An arginine gives this site its character: much of the surface around it is greasy, yet it holds out a positive charge, and in the starting design several acids of the binder gather near it. It belongs to a core-binding domain-containing protein from Candidatus Roizmanbacteria, our target. Domains of this family are best known from tyrosine recombinases, where they help grip DNA.

Target sequence: MSNRYNLFYFEAEFKKYLIAGKAEPSTIKNYLSDLHYFFSWLQNDQRITDLGYSELPEVFSHSLVRSYHSYLESSTNSGNTTLRRLATLRKFFLLCIEQRWLSSNPANEFDKRTKQDEREEVVSEYRSFLLDKKCSERDLDRHISVIRNLIISSNIL

The binder is a small helical protein.

Starting design: GVPEALAEISRRVKKLVKILMPRLKRALGGILSDAELENLRKLITKNVAREMKLEYLDTYDAGMTVDDIEDKAKIMLNNLGEFLIMTVKRKNS

Co-folded model of the target and the binder:
């Protein structure tokens, strides 16, 4: 079946998905706003207004996500806003995987979020290590600042 | 004066990190390249010196001396060195 749907159809499916997941109403509103922002970009920059299910793997690629990431960085003043909007996109692609429209999540391969998760894991480990050494709370913050900056500037951890 | 103390802290941290690096090379030289070890030396020096200078600036009016700050740097570098060796080895085993 080669049915095509406008982007509002996919927004409605995302809303259903979030409700089924028992997300709070304010969280749902924020996710829908972020997805709408992505779809507006898709319309304006990529000239896509309708999609069939069979087209989704070709359209929703790692390359598309990288292009959107670049766009967000050029058009927002906040790295946190960029991360939030990319996280919404990753969540939308989880819906796509659950519906079998996609076989893998093209947003899971962005290195920035994976590196951030690894950084916080290492910081948590160092904090535990320092607490075992009976490091004072004042000194603890200084040690943590050092490890965070090392991780940011190096991939060895 | 304060500017001289900060400069001295930087010199002492640089010296302490140079003393640490043979230990890191012995433990991690099979895992990290010479270029990666050199980058690590630079990053440790920069970040520890920055934090030790900030600690001095926060405490010198309460009597904290450059010698006291060096003692804190020694503790920090010892802990950091031990953790780096343990963690990098675990990640690459």
């Amino acid at each position: 079946m080669s049915n095509r749907y406008n982007l509002f159809y996919f927004e409605a499916e995302f809303k259903k998905y979030l409700i089924a997941g028992k997300a709070e109403p304010s969280t749902i509103k924020n996710y829908l706003s972020d997805l709408h922002y992505f779809f507006s970009w898709l319309q304006n920059d990529q000239r896509i207004t309708d999609l069939g299910y069979s087209e989704l793997p070709e359209v929703f690629s790692h390359s598309l996500v990288r292009s959107y990431h670049s766009y967000l960085e050029s058009s927002t003043n906040s790295g946190n806003t960029t991360l939030r909007r990319l996280a919404t996109l990753r969540k939308f692609f989880l819906l796509c995987i659950e519906q079998r429209w996609l076989s893998s999540n093209p947003a899971n391969e962005f290195d920035k979020r994976t590196k951030q998760d690894e950084r916080e894991e290492v910081v948590s480990e160092y904090r535990s290590f320092l607490l075992d050494k009976k490091c004072s709370e004042r000194d603890l913050d200084r040690h943590i600042s050092v490890i965070r900056n090392l991780i940011i500037s190096s991939n060895i951890l | 004066g304060v500017p001289e103390a900060l400069a001295e802290i930087s010199r002492r941290v640089k010296k302490l990190v140079k003393i640490l690096m043979p230990r890191l090379k012995r433990a991690l030289g099979g895992i990290l390249s010479d270029a990666e070890l050199e980058n690590l030396r630079k990053l440790i020096t920069k970040n520890v010196a920055r934090e030790m200078k900030l600690e001095y600036l926060d405490t010198y009016d309460a009597g904290m001396t450059v010698d006291d700050i060096e003692d804190k740097a020694k503790i920090m570098l010892n802990n950091l060195g031990e953790f780096l060796i343990m963690t990098v080895k675990r990640k690459n085993s």

Every structure here is computed, and so is every verdict on binding, which comes from a structure prediction model's own rating of the interface; nothing is measured.

The arginine is Arg142 of the target. In the starting design, Glu51, Glu55 and Asp58 on the binder's helix 2 all form salt bridges with it. Helix 3 supplies Phe83, which sits among the target's Val122, Glu125, Tyr126, Phe129 and Ile147. Each variant below is compared with the best design so far, and a mutation is kept only if the variant is predicted to be better.

We begin on helix 3 with M76I. Met76 lies against the target's Arg142, His143 and Val146. Affinity annotation (M76I): a predicted decline from the best design so far, so methionine stays. Ile76 keeps only His143, and the binder's Asn47 loses its hydrogen bond to Asn149. Isoleucine is shorter than methionine, which probably explains the lost reach.

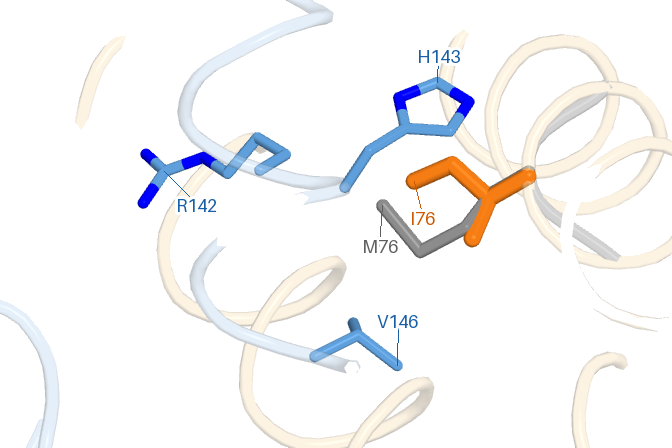
M76I with the target's Arg142, His143 and Val146; the old side chain is gray, the new one orange and the target's residues blue. Throughout, dashed lines are the polar contacts of just the one model drawn; the discussion ignores those that don't recur across predictions.

The next variant joins two neighbors on helix 3, F83Y and L84P. Phe83 fills the greasy patch described above, while Leu84 rests on Leu157. Computed F83Y with L84P vs. the best design so far; the predicted outcome is strongly negative for binding, and neither is kept. Tyr83 holds on to only Tyr126 and Phe129, Pro84 has no steady contact, and Leu80 and Thr87 lose theirs too. Proline commonly disrupts helices, which may account for the spread of losses, but the pair cannot be separated.

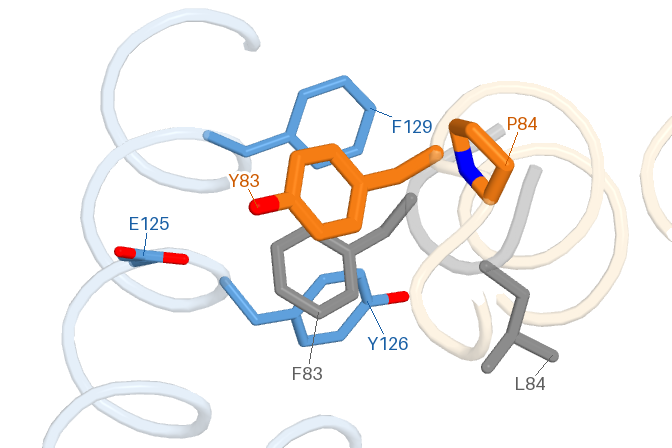
F83Y and L84P, with the target's Glu125, Tyr126 and Phe129.

On helix 2, consider N39L together with E51K. Asn39 only grazes Ser153; Glu51 has a salt bridge with Arg142, a hydrogen bond to Ser145 and contact with Val146. If N39L and E51K were made, predicted binding would probably be badly compromised, so both are dropped. Leu39 still does little, now near Ser154. Lys51 keeps the bond to Ser145 but turns to Glu109 of the target for its salt bridge. The likelier culprit is a positive charge placed where Arg142 wants a negative one, though the two mutations were not tested apart.

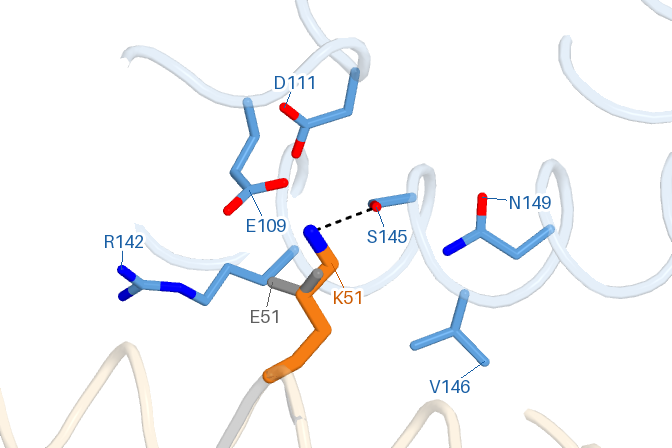
E51K, with the target's Glu109, Asp111, Arg142, Ser145, Val146 and Asn149.

M86L is a quieter swap on helix 3, where Met86 leans on Phe129. The way I see it, M86L is a non-event for predicted binding, and methionine remains. Leu86 makes only a faint contact with Phe129. Both side chains are greasy, and this contact seems to carry little weight.

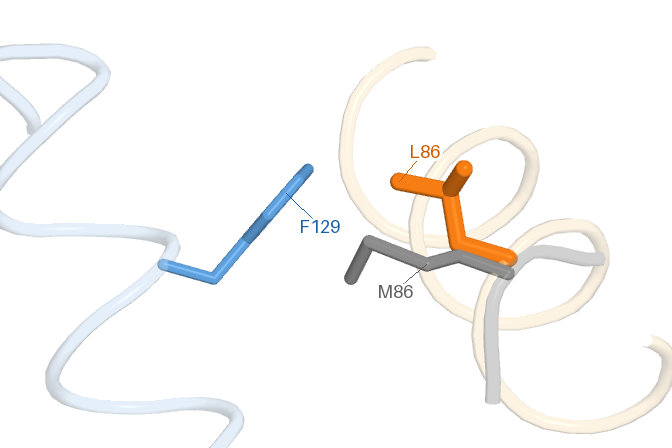
M86L beside the target's Phe129.

Now K72Y, also on helix 3. Lys72 forms a salt bridge with the target's Asp139. The predicted affinity flag for K72Y reads down, and lysine stays. Yet Tyr72 looks busy: it hydrogen-bonds to both the side chain and the backbone of Asp139 and lies against Arg142 and His143. What it lacks is a positive charge to answer Asp139, which is the probable reason.

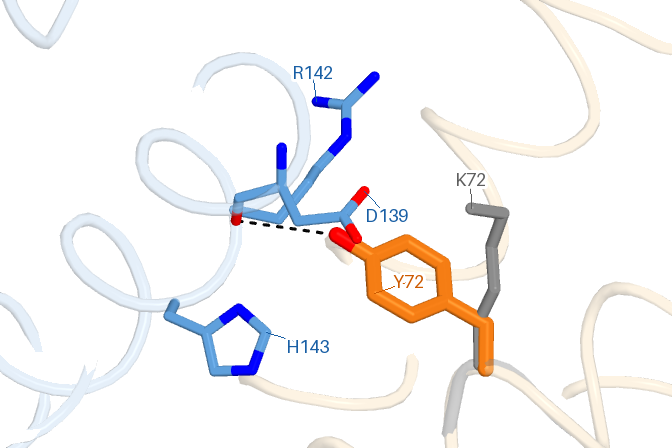
K72Y, with the target's Asp139, Arg142 and His143.

Back on helix 2, E55W and D58N arrive together. Glu55 bridges to Arg138 and Arg142 but sits near the like charge of Asp139; Asp58 bridges to Arg142. Applied to the best design so far, E55W with D58N favors binding in the model's prediction, and the pair is carried forward. Trp55 now covers Asp139 and Arg142, while Asn58 hardly reaches Arg142. Evidently these two salt bridges can be given up; tryptophan's broad surface may compensate, but the pair alone cannot show which change helps.

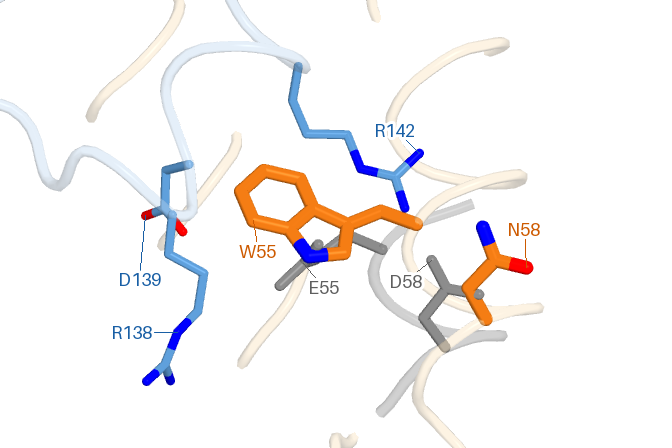
E55W and D58N, with the target's Arg138, Asp139 and Arg142.

L32M moves to a loop, where Leu32 sits on Ile156. Affinity annotation (L32M): no predicted departure from the best design so far, so leucine stays. Met32 has a weaker hold on Ile156. One greasy side chain replaces another, and the thinner contact appears not to matter.

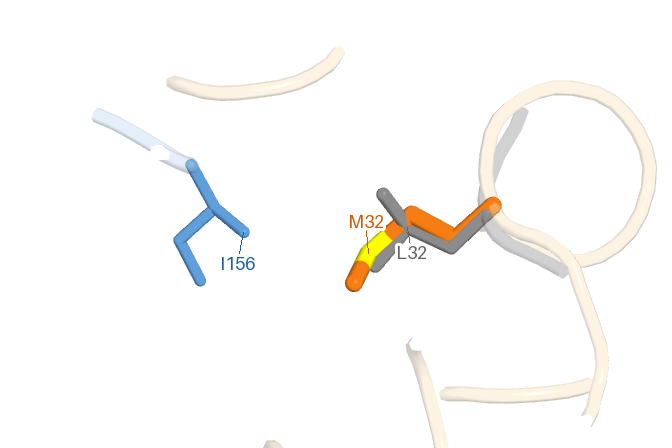
L32M beside the target's Ile156.

N58D puts the original aspartate back on helix 2 while Trp55 remains. Asn58 has only a slight contact with Arg142. Computed N58D vs. the best design so far; the predicted outcome is flat for binding, and asparagine is kept. Asp58 does recover its salt bridge with Arg142. With Glu51 already serving that arginine, a further acid probably adds little.

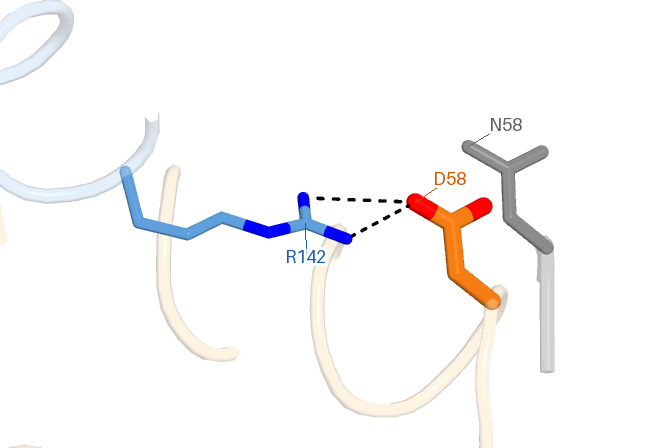
N58D beside the target's Arg142.

V88I enlarges a residue on helix 3. Val88 lightly meets Ile156 and Leu157. If V88I were made, predicted binding would probably be untouched, so valine stays. Ile88 settles more firmly against both residues. The extra greasy contact is real in the model, but seemingly too minor to count.

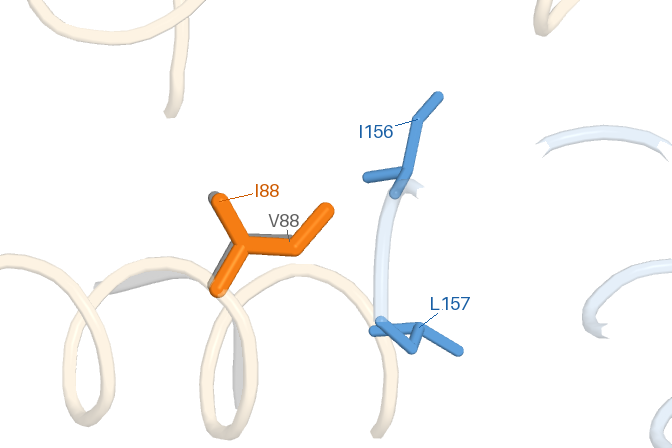
V88I, with the target's Ile156 and Leu157.

L80F adds more bulk on the same helix. Leu80 makes light contact with Tyr126, Val146, Ile147 and Leu150. The way I see it, L80F is a loss for predicted binding, and leucine is retained. Phe80 actually gains firm contact with Tyr126, Ile147, Leu150 and Leu157, while the neighboring Leu84 lets go of Leu150. The contacts do not clearly explain the decline; phenylalanine may simply be too large here.

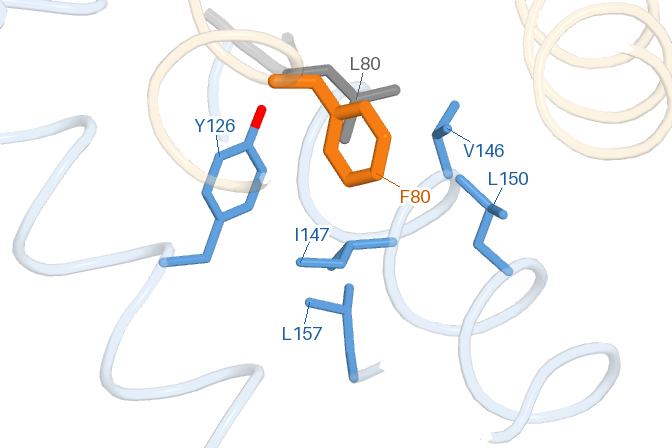
L80F, with the target's Tyr126, Val146, Ile147, Leu150 and Leu157.

I44M and R50Q are both on helix 2. Ile44 rests on Leu150, and Arg50 just brushes Ser145 and Asn149. The predicted affinity flag for the pair reads flat, and neither is kept. Met44 holds Leu150 more loosely and Gln50 has no steady contact. Arg50 had little to lose, and methionine is still greasy, which fits a small effect.

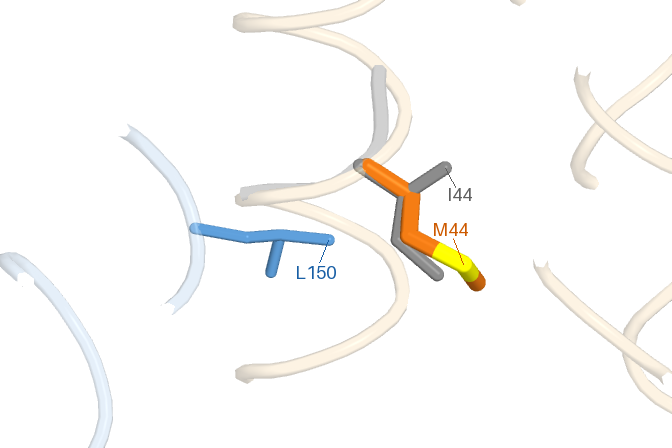
I44M beside the target's Leu150.

W55E and N79Y span two helices. Trp55 covers Asp139 and Arg142; Asn79, on helix 3, lies against Phe129 and Leu130. Applied to the best design so far, W55E with N79Y is predicted to be binding-neutral, so both are set aside. Glu55 regains its salt bridges with Arg138 and Arg142, again near Asp139. Tyr79 gives up Phe129 but meets Leu130, Lys133, Cys135 and His143. A gain at one position may hide a loss at the other; this variant cannot tell us.

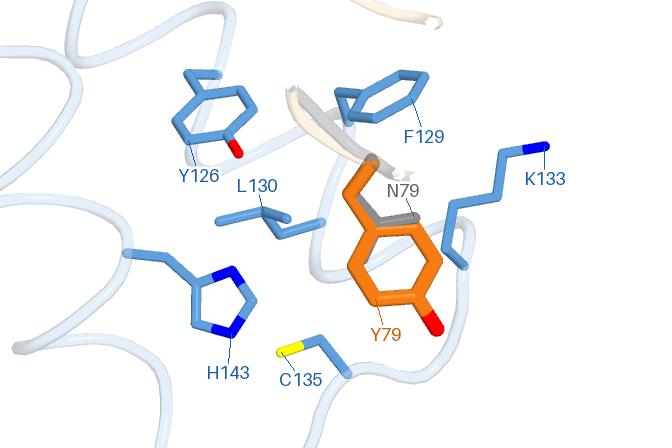
N79Y, with the target's Tyr126, Phe129, Leu130, Lys133, Cys135 and His143.

E82K and K91Y are both on helix 3. Glu82 touches Phe129 and forms a salt bridge with Lys133; Lys91 lightly meets Val122 and Leu157. Affinity annotation (E82K with K91Y): a predicted decline from the best design so far, and both are rejected. Tyr91 finds Leu157, but Lys82 loses the salt bridge and most of its contact with Phe129. Swapping an acid for a base near Lys133 is the probable fault, although K91Y is not cleared.

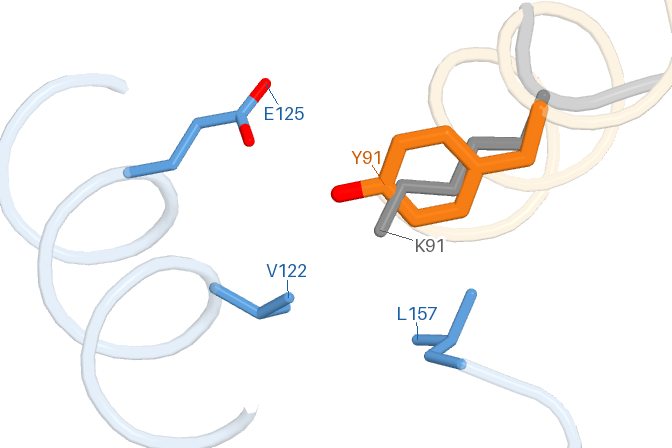
K91Y, with the target's Val122, Glu125 and Leu157.

N79W returns to helix 3 as a single mutation. Asn79 touches Phe129 and Leu130. Computed N79W vs. the best design so far; the predicted outcome is positive for binding, and tryptophan is carried forward. Trp79 keeps both residues and adds Lys133, Cys135 and His143. Its large aromatic surface likely suits this mixed patch better than a small polar side chain.

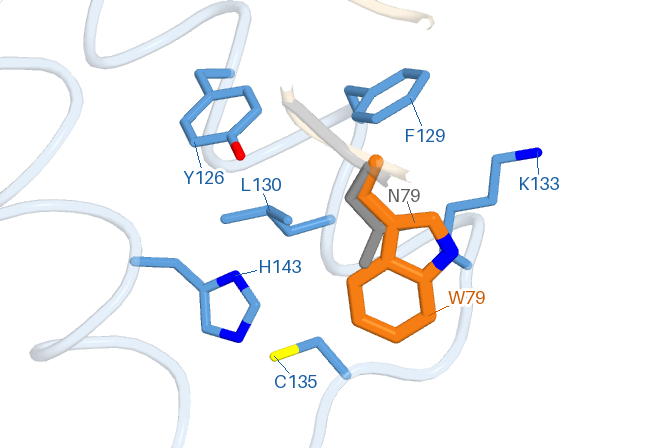
N79W, with the target's Tyr126, Phe129, Leu130, Lys133, Cys135 and His143.

W55D and V88I pair a helix 2 position with a helix 3 one. Trp55 covers Asp139 and Arg142, and Val88 lightly meets Ile156 and Leu157. If W55D and V88I were made, predicted binding would probably be untouched, so neither is adopted. Asp55 bridges to Arg138 and Arg142, close to Asp139's like charge, and Ile88 firms up its contacts. Since V88I alone was also flat, position 55 seems to accept either an acid or an aromatic.

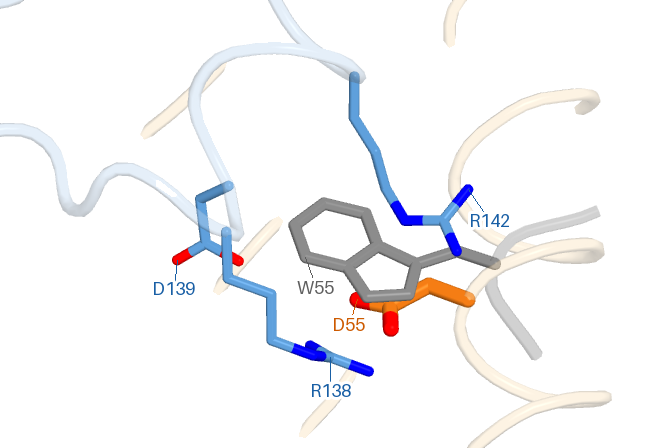
W55D, with the target's Arg138, Asp139 and Arg142.

The overall best is therefore the starting design with E55W, D58N and N79W, predicted to be far better than the start, with a confidently modelled interface.

Final design: GVPEALAEISRRVKKLVKILMPRLKRALGGILSDAELENLRKLITKNVAREMKLWYLNTYDAGMTVDDIEDKAKIMLNWLGEFLIMTVKRKNS

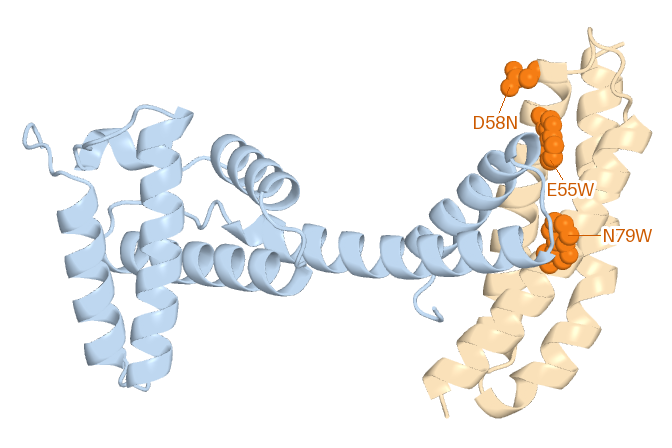
The whole final complex, with the target pale blue, the binder pale orange and the side chains that differ from the start shown as orange spheres.

What does this target want from a binder? The predictions favor a large aromatic at position 79, the clearest single gain, spread over Phe129, Leu130, Lys133, Cys135 and His143. They favor methionine over isoleucine at 76 and lysine over tyrosine at 72, facing Asp139. They also favor keeping Phe83 in its greasy patch, Glu51 opposite Arg142 and Glu82 opposite Lys133, though each of these was tested only alongside another mutation. Position 55 is forgiving, and an acid at 58 is optional. Small greasy swaps at 32, 86 and 88 change little. What the predictions disfavor is phenylalanine at 80 and, with less certainty, a lysine facing Arg142 or Lys133, or a proline within helix 3. The broader lesson is that added contact is not enough: K72Y and L80F both gain it and are still predicted to bind less well.